How can a small helical protein settle onto a surface where oily side chains lie among lysines and arginines? Covering hydrophobic groups is favorable, but stripping water from a charge is costly unless a partner takes its place. That is the problem posed by our target, the ribonuclease P protein component from Bacteroidales.

Target sequence: MSITYPATLHKEERICSHKLIDAIFAGNKSRSMSAFPLRVVYMPLEEPEAGDDTHGDEDDRQPKRLLPKAKMLISVPKKHFKRAVKRNRVKRQVREAYRKNKSLIADKAVALAFIWTDGQLYDSKVVEDRVVNLLTRVREKLERGLADKPHNHG

Starting minibinder, 67 residues: NKEEVEELFDFAIEIIMELFALLLKKIDEEGVEDDDEPFNKYFKIISSIYKIVKSIYEELMKEVDSQ

Structure prediction before any mutation:
């Protein structure tokens, strides 16, 4: 199961959202991939078992569930869909596609931001194909350790 | 007062995400998928804006806590 919860007011969900946003945007190794109409921005995360140099406040609460390694958020910009019903439909499609295919990435310590880049609606099968494509490519990059070469040499 | 600071932060993040999505759409329209150069350029700008917003958020929360 990924870390993404509905965008509600629960305190734990708000705290997880801030940490995930910080990892994506303040991190210095974020990369992206596109599978139109989706783009994913991803950032490798530190494995929690090493938590030796951080007294971050997030661990004090001792979650009762397994810590997910992969964490994700979904952004569907208002520019593409002015009606919230359509934005929420797209969010549900992406969330379901991720939930059904999370085994592709769940064992990887990575922050993921899925960003919708088109103004049209698509069938759920199309959305799922795109999510699977991106998760597979991200997994492959993380497993090859590609963070140490293509960007720097080219 | 704390809730107001949190609402301002969430609103600023939403604006950042909207701006970022616009920039990413421009990259997609240019069709340069394997070259990270355009992404890195825009992402550095977005990251800098985010860090300023986060710094302001942390300063405002410190003032609320110290009262």

Nobody has measured binding here: every structure and outcome is a computer prediction. Each round tests script-chosen changes to the binder against the best design so far, called the reference.

## Round 1: D28E

Problem: What does D28E, a longer acid in helix 1, do?

Solution: The ranking barely moves, so Asp28 stays. Either acid hydrogen-bonds to target Ser34 and forms a salt bridge with target Arg39. Glutamate also reaches target Thr117, to no evident benefit.

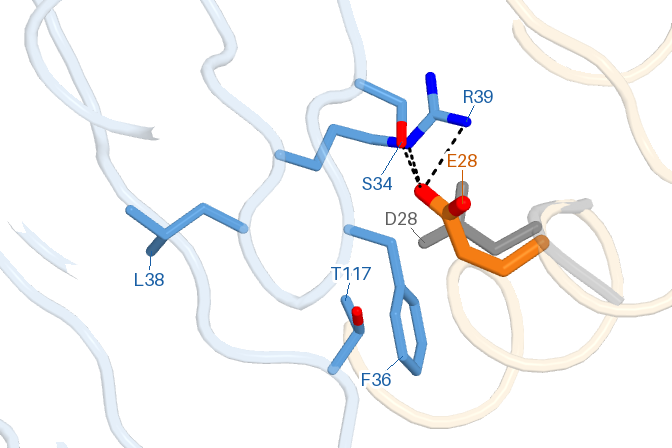
D28E, with the old side chain gray, the new one orange, and target residues including Ser34, Arg39 and Thr117 blue. The close-ups each come from a single predicted structure, whose polar contacts are dashed; some don't hold up in repeat predictions, and the text doesn't count them.

## Round 2: M17F

Problem: How does an aromatic ring in helix 1, M17F, fare?

Solution: It ranks higher and becomes the reference. Binder Met17 rests against target Phe25 and Ile115; Phe17 keeps both and adds target Leu73 and Ser75. The broad, rigid ring probably fills this largely nonpolar patch better. Elsewhere, binder Ile16 now meets target Phe25, and binder Tyr57 meets target His18.

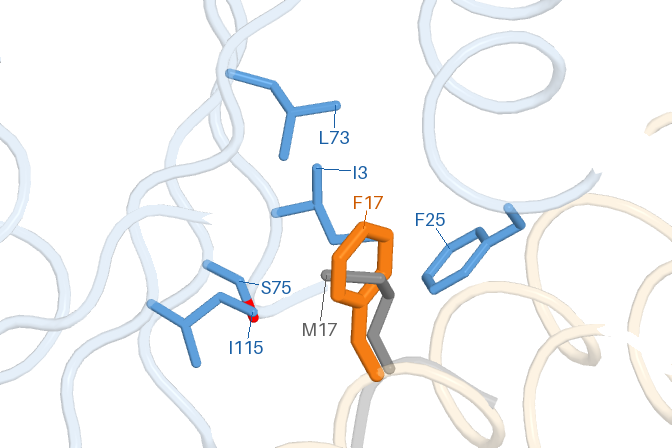
M17F with target Phe25, Leu73, Ser75 and Ile115.

## Round 3: L22D, K25R, I27M, E33A

Problem: What follows from L22D, K25R and I27M in helix 1, plus E33A in the loop?

Solution: The set is expected to enhance affinity, and all four changes carry forward. Binder Asp22 keeps leucine's contact with target Lys79 and adds a salt bridge. Like the lysine before it, binder Arg25 bonds to the target's Thr117 backbone and Asp118, but it also lies against target Phe36 and Thr117.

Binder Met27 leans on target Arg39, which isoleucine only grazed, while position 33 trades a faint touch on target Ser34 for one on Arg39. No single change can claim the gain.

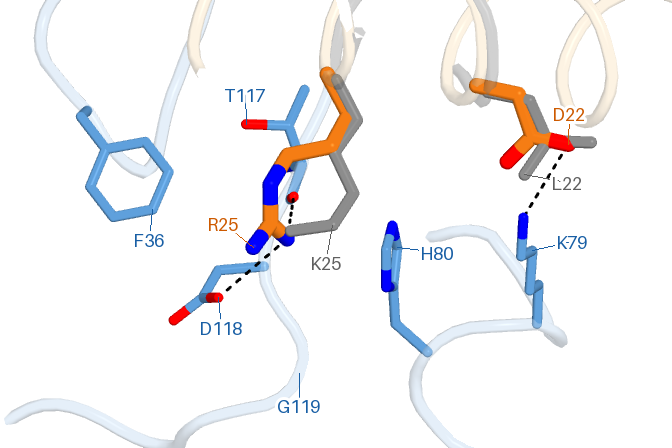
K25R and L22D with target Phe36, Lys79, Thr117 and Asp118.

## Round 4: F9Y

Problem: Does adding a hydroxyl in helix 1 through F9Y matter?

Solution: The predicted effect is neutral, and Phe9 remains. Either ring sits against target His18, and the hydroxyl finds no bonding partner on the target.

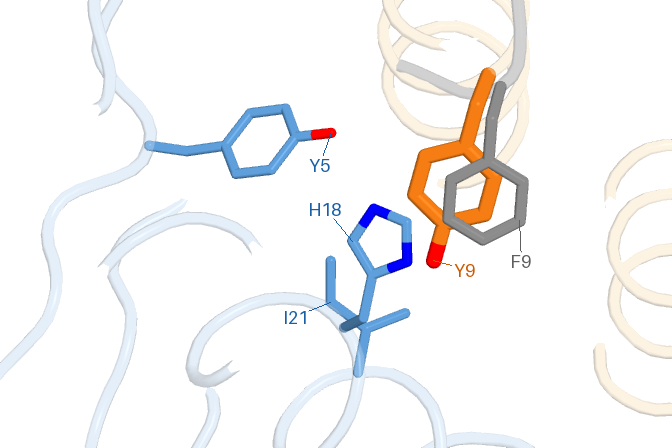
F9Y with target Tyr5, His18 and Ile21.

## Round 5: F9D, D10R, L24K, D28E

Problem: How does helix 1 respond to F9D, D10R, L24K and D28E?

Solution: The design ranks far lower and cannot be placed reliably on the target. In the reference, binder Phe9 covers target His18, and binder Leu24 meets target Arg39 and Ile115. Charging these nonpolar positions may be costly, as may putting binder Arg10 near target Arg14. D28E alone was neutral earlier.

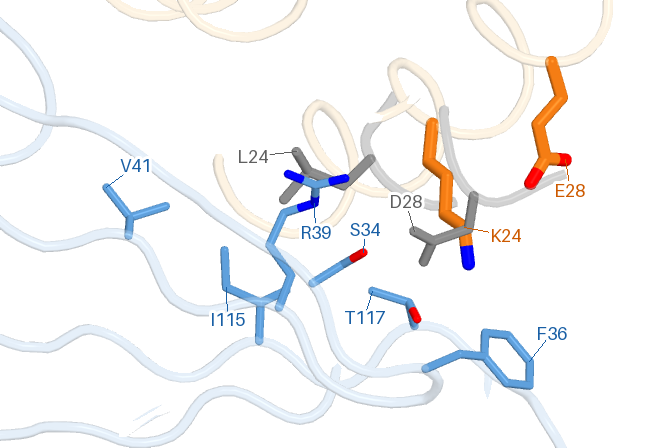
L24K and D28E with target Ser34, Arg39 and Ile115.

## Round 6: F39P

Problem: What happens when F39P puts proline into helix 2?

Solution: It is predicted to diminish binding sharply. Binder Phe39 spans target Ser30, Arg31, Ser32 and Val41, whereas proline merely brushes target Asn28. Proline also lacks the backbone NH that helices use for hydrogen bonding, so distortion may compound the loss of the ring.

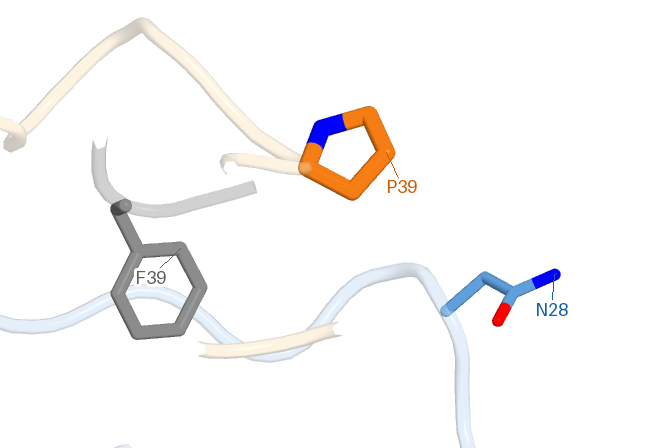
F39P near target Asn28, with the old binder overlaid on the new pose.

## Round 7: E6S, I16F, E18M, F39Q

Problem: What comes of E6S, I16F and E18M in helix 1, with F39Q in helix 2?

Solution: The predicted effect is strongly negative. Binder Ser6 loses glutamate's hydrogen bond to target His18, and binder Met18 loses those to the backbone of target Lys78 and Lys79. Binder Phe16 fails to keep isoleucine's contact with target Phe25, while binder Gln39 leaves the ring's patch to bond with target Asn28. Any of these losses could contribute.

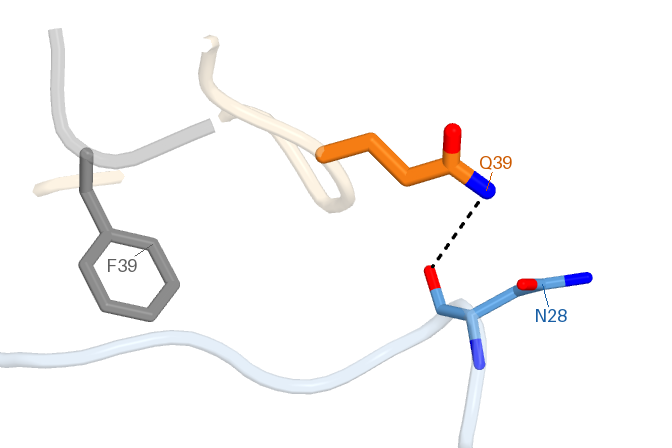
F39Q near target Asn28, with the old binder overlaid on the new pose.

## Round 8: D28G

Problem: How does D28G, which removes a helix 1 side chain, compare?

Solution: It ranks lower. Binder Asp28 hydrogen-bonds to target Ser34 and Thr117 and pairs with target Arg39; glycine makes no lasting contact. Since glutamate was tolerated, the carboxylate seems to be what counts, though glycine may also loosen the helix.

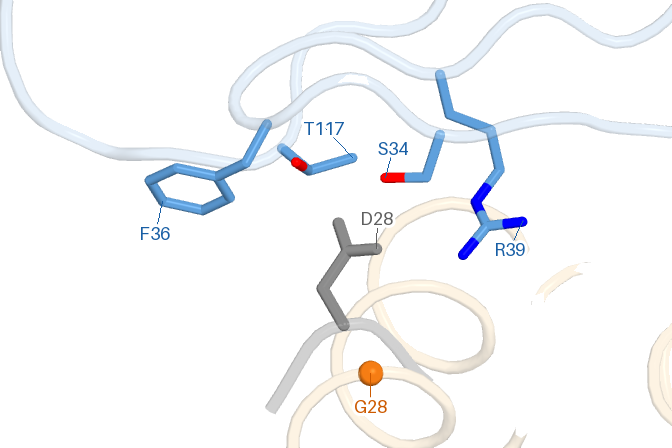
D28G with target Ser34, Phe36, Arg39 and Thr117.

## Round 9: E14Q

Problem: What does swapping an acid for an amide in helix 1, E14Q, do?

Solution: The design ranks about level, so Glu14 stays. Its salt bridge to target Lys78 gives way to a glancing touch from glutamine, suggesting that this charge pair contributes little.

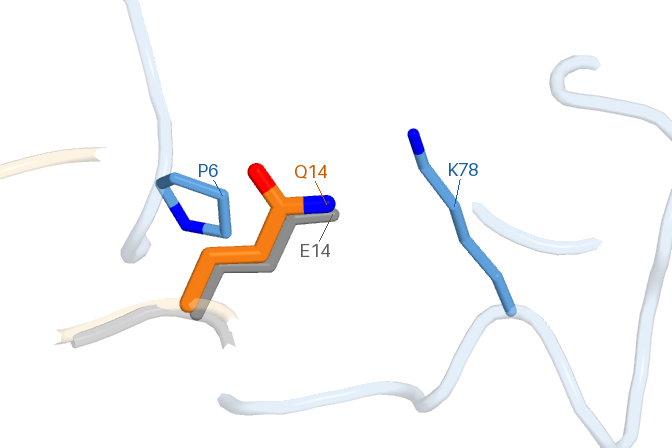
E14Q with target Pro6 and Lys78.

## Round 10: F9W, E14D, F39L, F43L

Problem: How do F9W and E14D in helix 1 combine with F39L and F43L in helix 2?

Solution: Together they are expected to reduce affinity. Binder Trp9 adds a hydrogen bond to target His18, while binder Asp14 loses the bridge to target Lys78. Binder Leu39 meets target Asn28 instead of the ring's patch, and binder Leu43 keeps target Ser30 but loses Ile24 and Phe25. The leucines may be too small, though neither is tested alone.

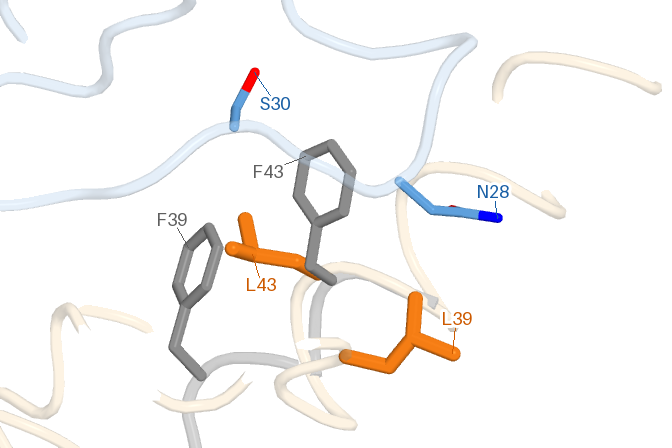
F39L and F43L with target Asn28 and Ser30, the old binder overlaid on the new pose.

## Round 11: D28E, F39Y, Y50K, Y57H

Problem: What if D28E in helix 1 accompanies F39Y, Y50K and Y57H in helix 2?

Solution: This is expected to hurt greatly, and no dependable arrangement of the complex emerges. In the reference, binder Tyr50 lies across target Ile21, Asp22, Phe25 and Ala26. Lysine could pair with that aspartate but would probably cover the patch poorly. The altered rings at binder positions 39 and 57 may share the blame.

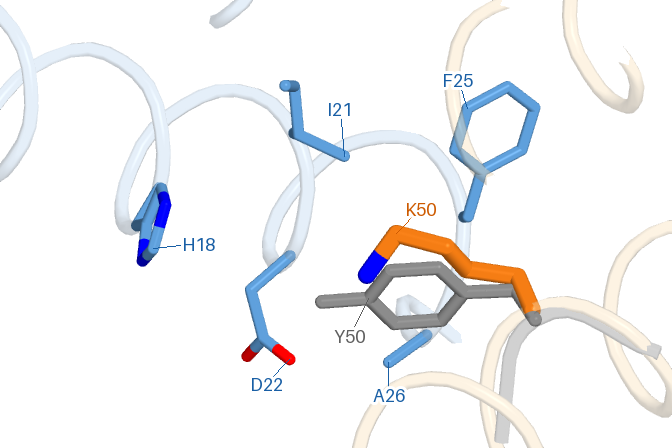
Y50K with target Ile21, Asp22, Phe25 and Ala26, the variant overlaid on the earlier pose.

## Round 12: L24Y

Problem: How does a larger side chain in helix 1, L24Y, fare?

Solution: It ranks much lower. Tyrosine keeps leucine's contacts with target Arg39 and Ile115 and adds target Ser32 and Val41. Elsewhere, however, binder Arg25 loses its salt bridge to target Asp118 and its close fit against Thr117. The bulky ring may nudge the helix out of position, so extra local contact need not mean a better interface.

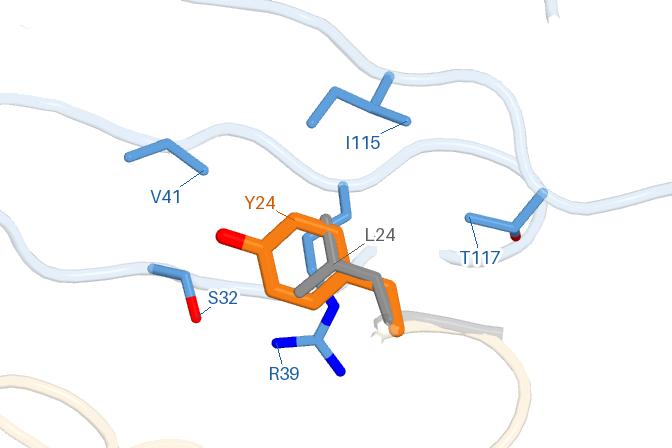
L24Y with target Ser32, Arg39, Val41 and Ile115.

## Round 13: F39Y, N40T, Y50M, Y57T

Problem: How does helix 2 respond to F39Y, N40T, Y50M and Y57T?

Solution: The predicted effect is heavily negative, with the binder's placement left uncertain. Binder Asn40 only skimmed target Ser30, so likelier causes are the modified Phe39 and the loss of the Tyr50 and Tyr57 rings, which faced the target helix carrying His18 and Phe25.

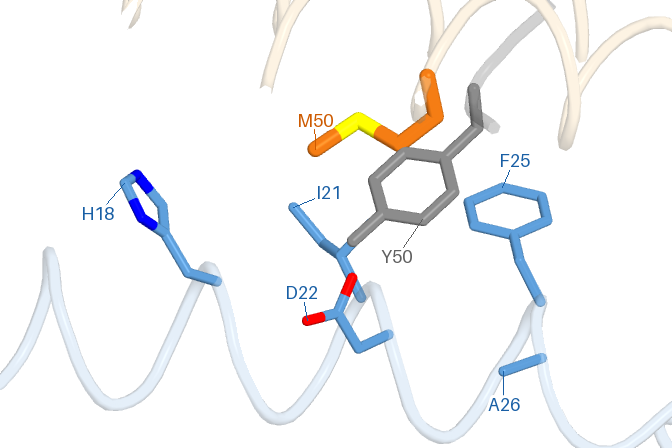
Y50M with target Ile21, Asp22, Phe25 and Ala26.

## Round 14: D22Y

Problem: What does trading an acid for a ring in helix 1, D22Y, do?

Solution: Predicted binding is essentially unchanged, and the binder keeps Asp22. Tyrosine gives up the salt bridge to target Lys79 and hardly reaches that residue, so the pairing gained in round 3 appears dispensable.

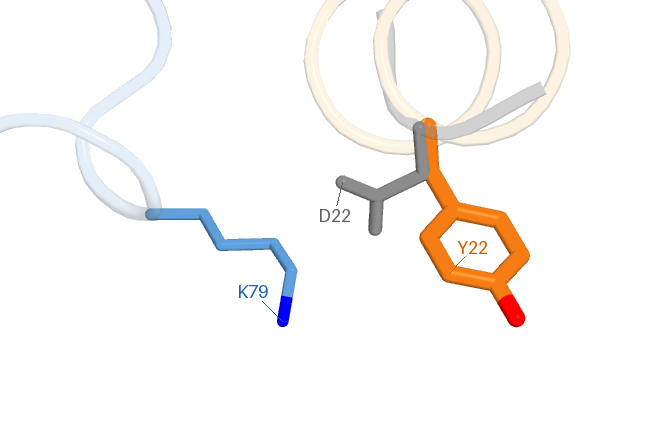
D22Y with target Lys79.

## Round 15: D36E

Problem: Does lengthening an acid early in helix 2, D36E, matter?

Solution: It is predicted to boost binding and joins the reference. Both acids form a salt bridge with target Arg31, and the backbone of binder Leu24 now hydrogen-bonds to target Arg39. Longer reach may let the binder settle more comfortably, but the contacts at position 36 do not explain the gain.

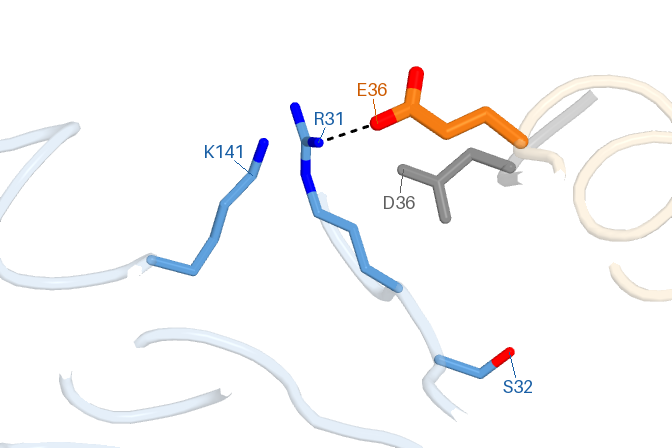
D36E with target Arg31, Ser32 and Lys141.

## Round 16: F17W, E18Q, R25F, Y50E

Problem: What results from F17W, E18Q and R25F in helix 1, plus Y50E in helix 2?

Solution: The variant ranks far lower, with no trustworthy model of the complex. Binder Trp17 may crowd the patch that phenylalanine filled, and a phenylalanine replacing binder Arg25 cannot form a salt bridge with target Asp118. Binder Glu50 would also face a like charge in target Asp22. These possibilities cannot be separated.

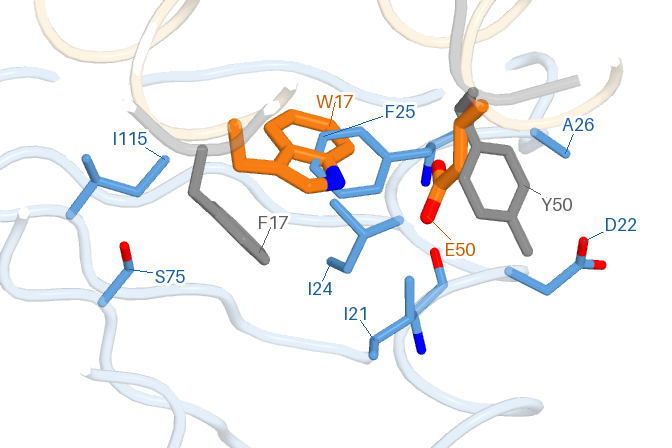
F17W and Y50E with target Asp22, Phe25 and Ile115, the variant overlaid on the earlier pose.

## Round 17: Y50F

Problem: What does removing a hydroxyl in helix 2, Y50F, do?

Solution: It is expected to hurt, so Tyr50 stays. Phenylalanine still covers target Ile21, Asp22, Phe25 and Ala26 but cannot hydrogen-bond to that aspartate. This points to a useful role for the hydroxyl, although the bond from binder Leu24's backbone to target Arg39 also disappears.

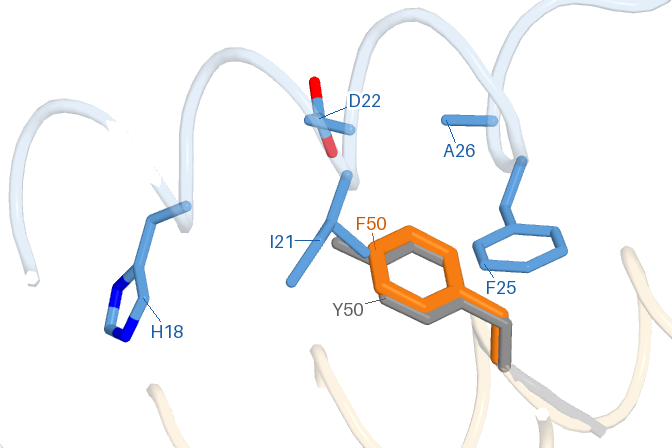
Y50F with target Ile21, Asp22, Phe25 and Ala26.

## What this target wants

The best design comes from round 15. It carries M17F, L22D, K25R, I27M, E33A and D36E, ranks far higher than the start, and has a confidently predicted interface.

Final sequence: NKEEVEELFDFAIEIIFELFADLLRKMDEEGVADDEEPFNKYFKIISSIYKIVKSIYEELMKEVDSQ

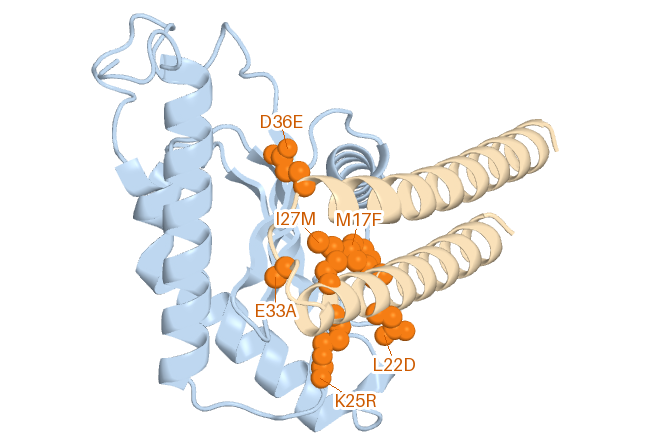
The final complex, with the target pale blue, the binder pale orange, and side chains that differ from the start as orange spheres.

The predictions favor an aromatic face over the target's Phe25, Val41, Leu73 and Ile115 and their neighbors. The binder supplies it with phenylalanines at 17, 20, 39 and 43, plus a tyrosine at 50 whose hydroxyl reaches target Asp22. Single changes support the choices at 17, 39 and 50; position 43 changes only in company, and 20 is untested.

Around that face, the predictions favor a binder with compact leucine at 24, an acid at 28 for target Ser34 and Arg39, and glutamate at 36 for target Arg31. Binder Arg25 suits target Thr117 and Asp118, though its contribution is never isolated. Binder position 9 tolerates tyrosine, and the salt bridges from 14 and 22 each appear optional.

The models disfavor tyrosine at binder position 24, glycine at 28, proline at 39 and loss of the hydroxyl at 50, along with combinations that strip away the helix 2 rings or put charges in place of nonpolar contacts.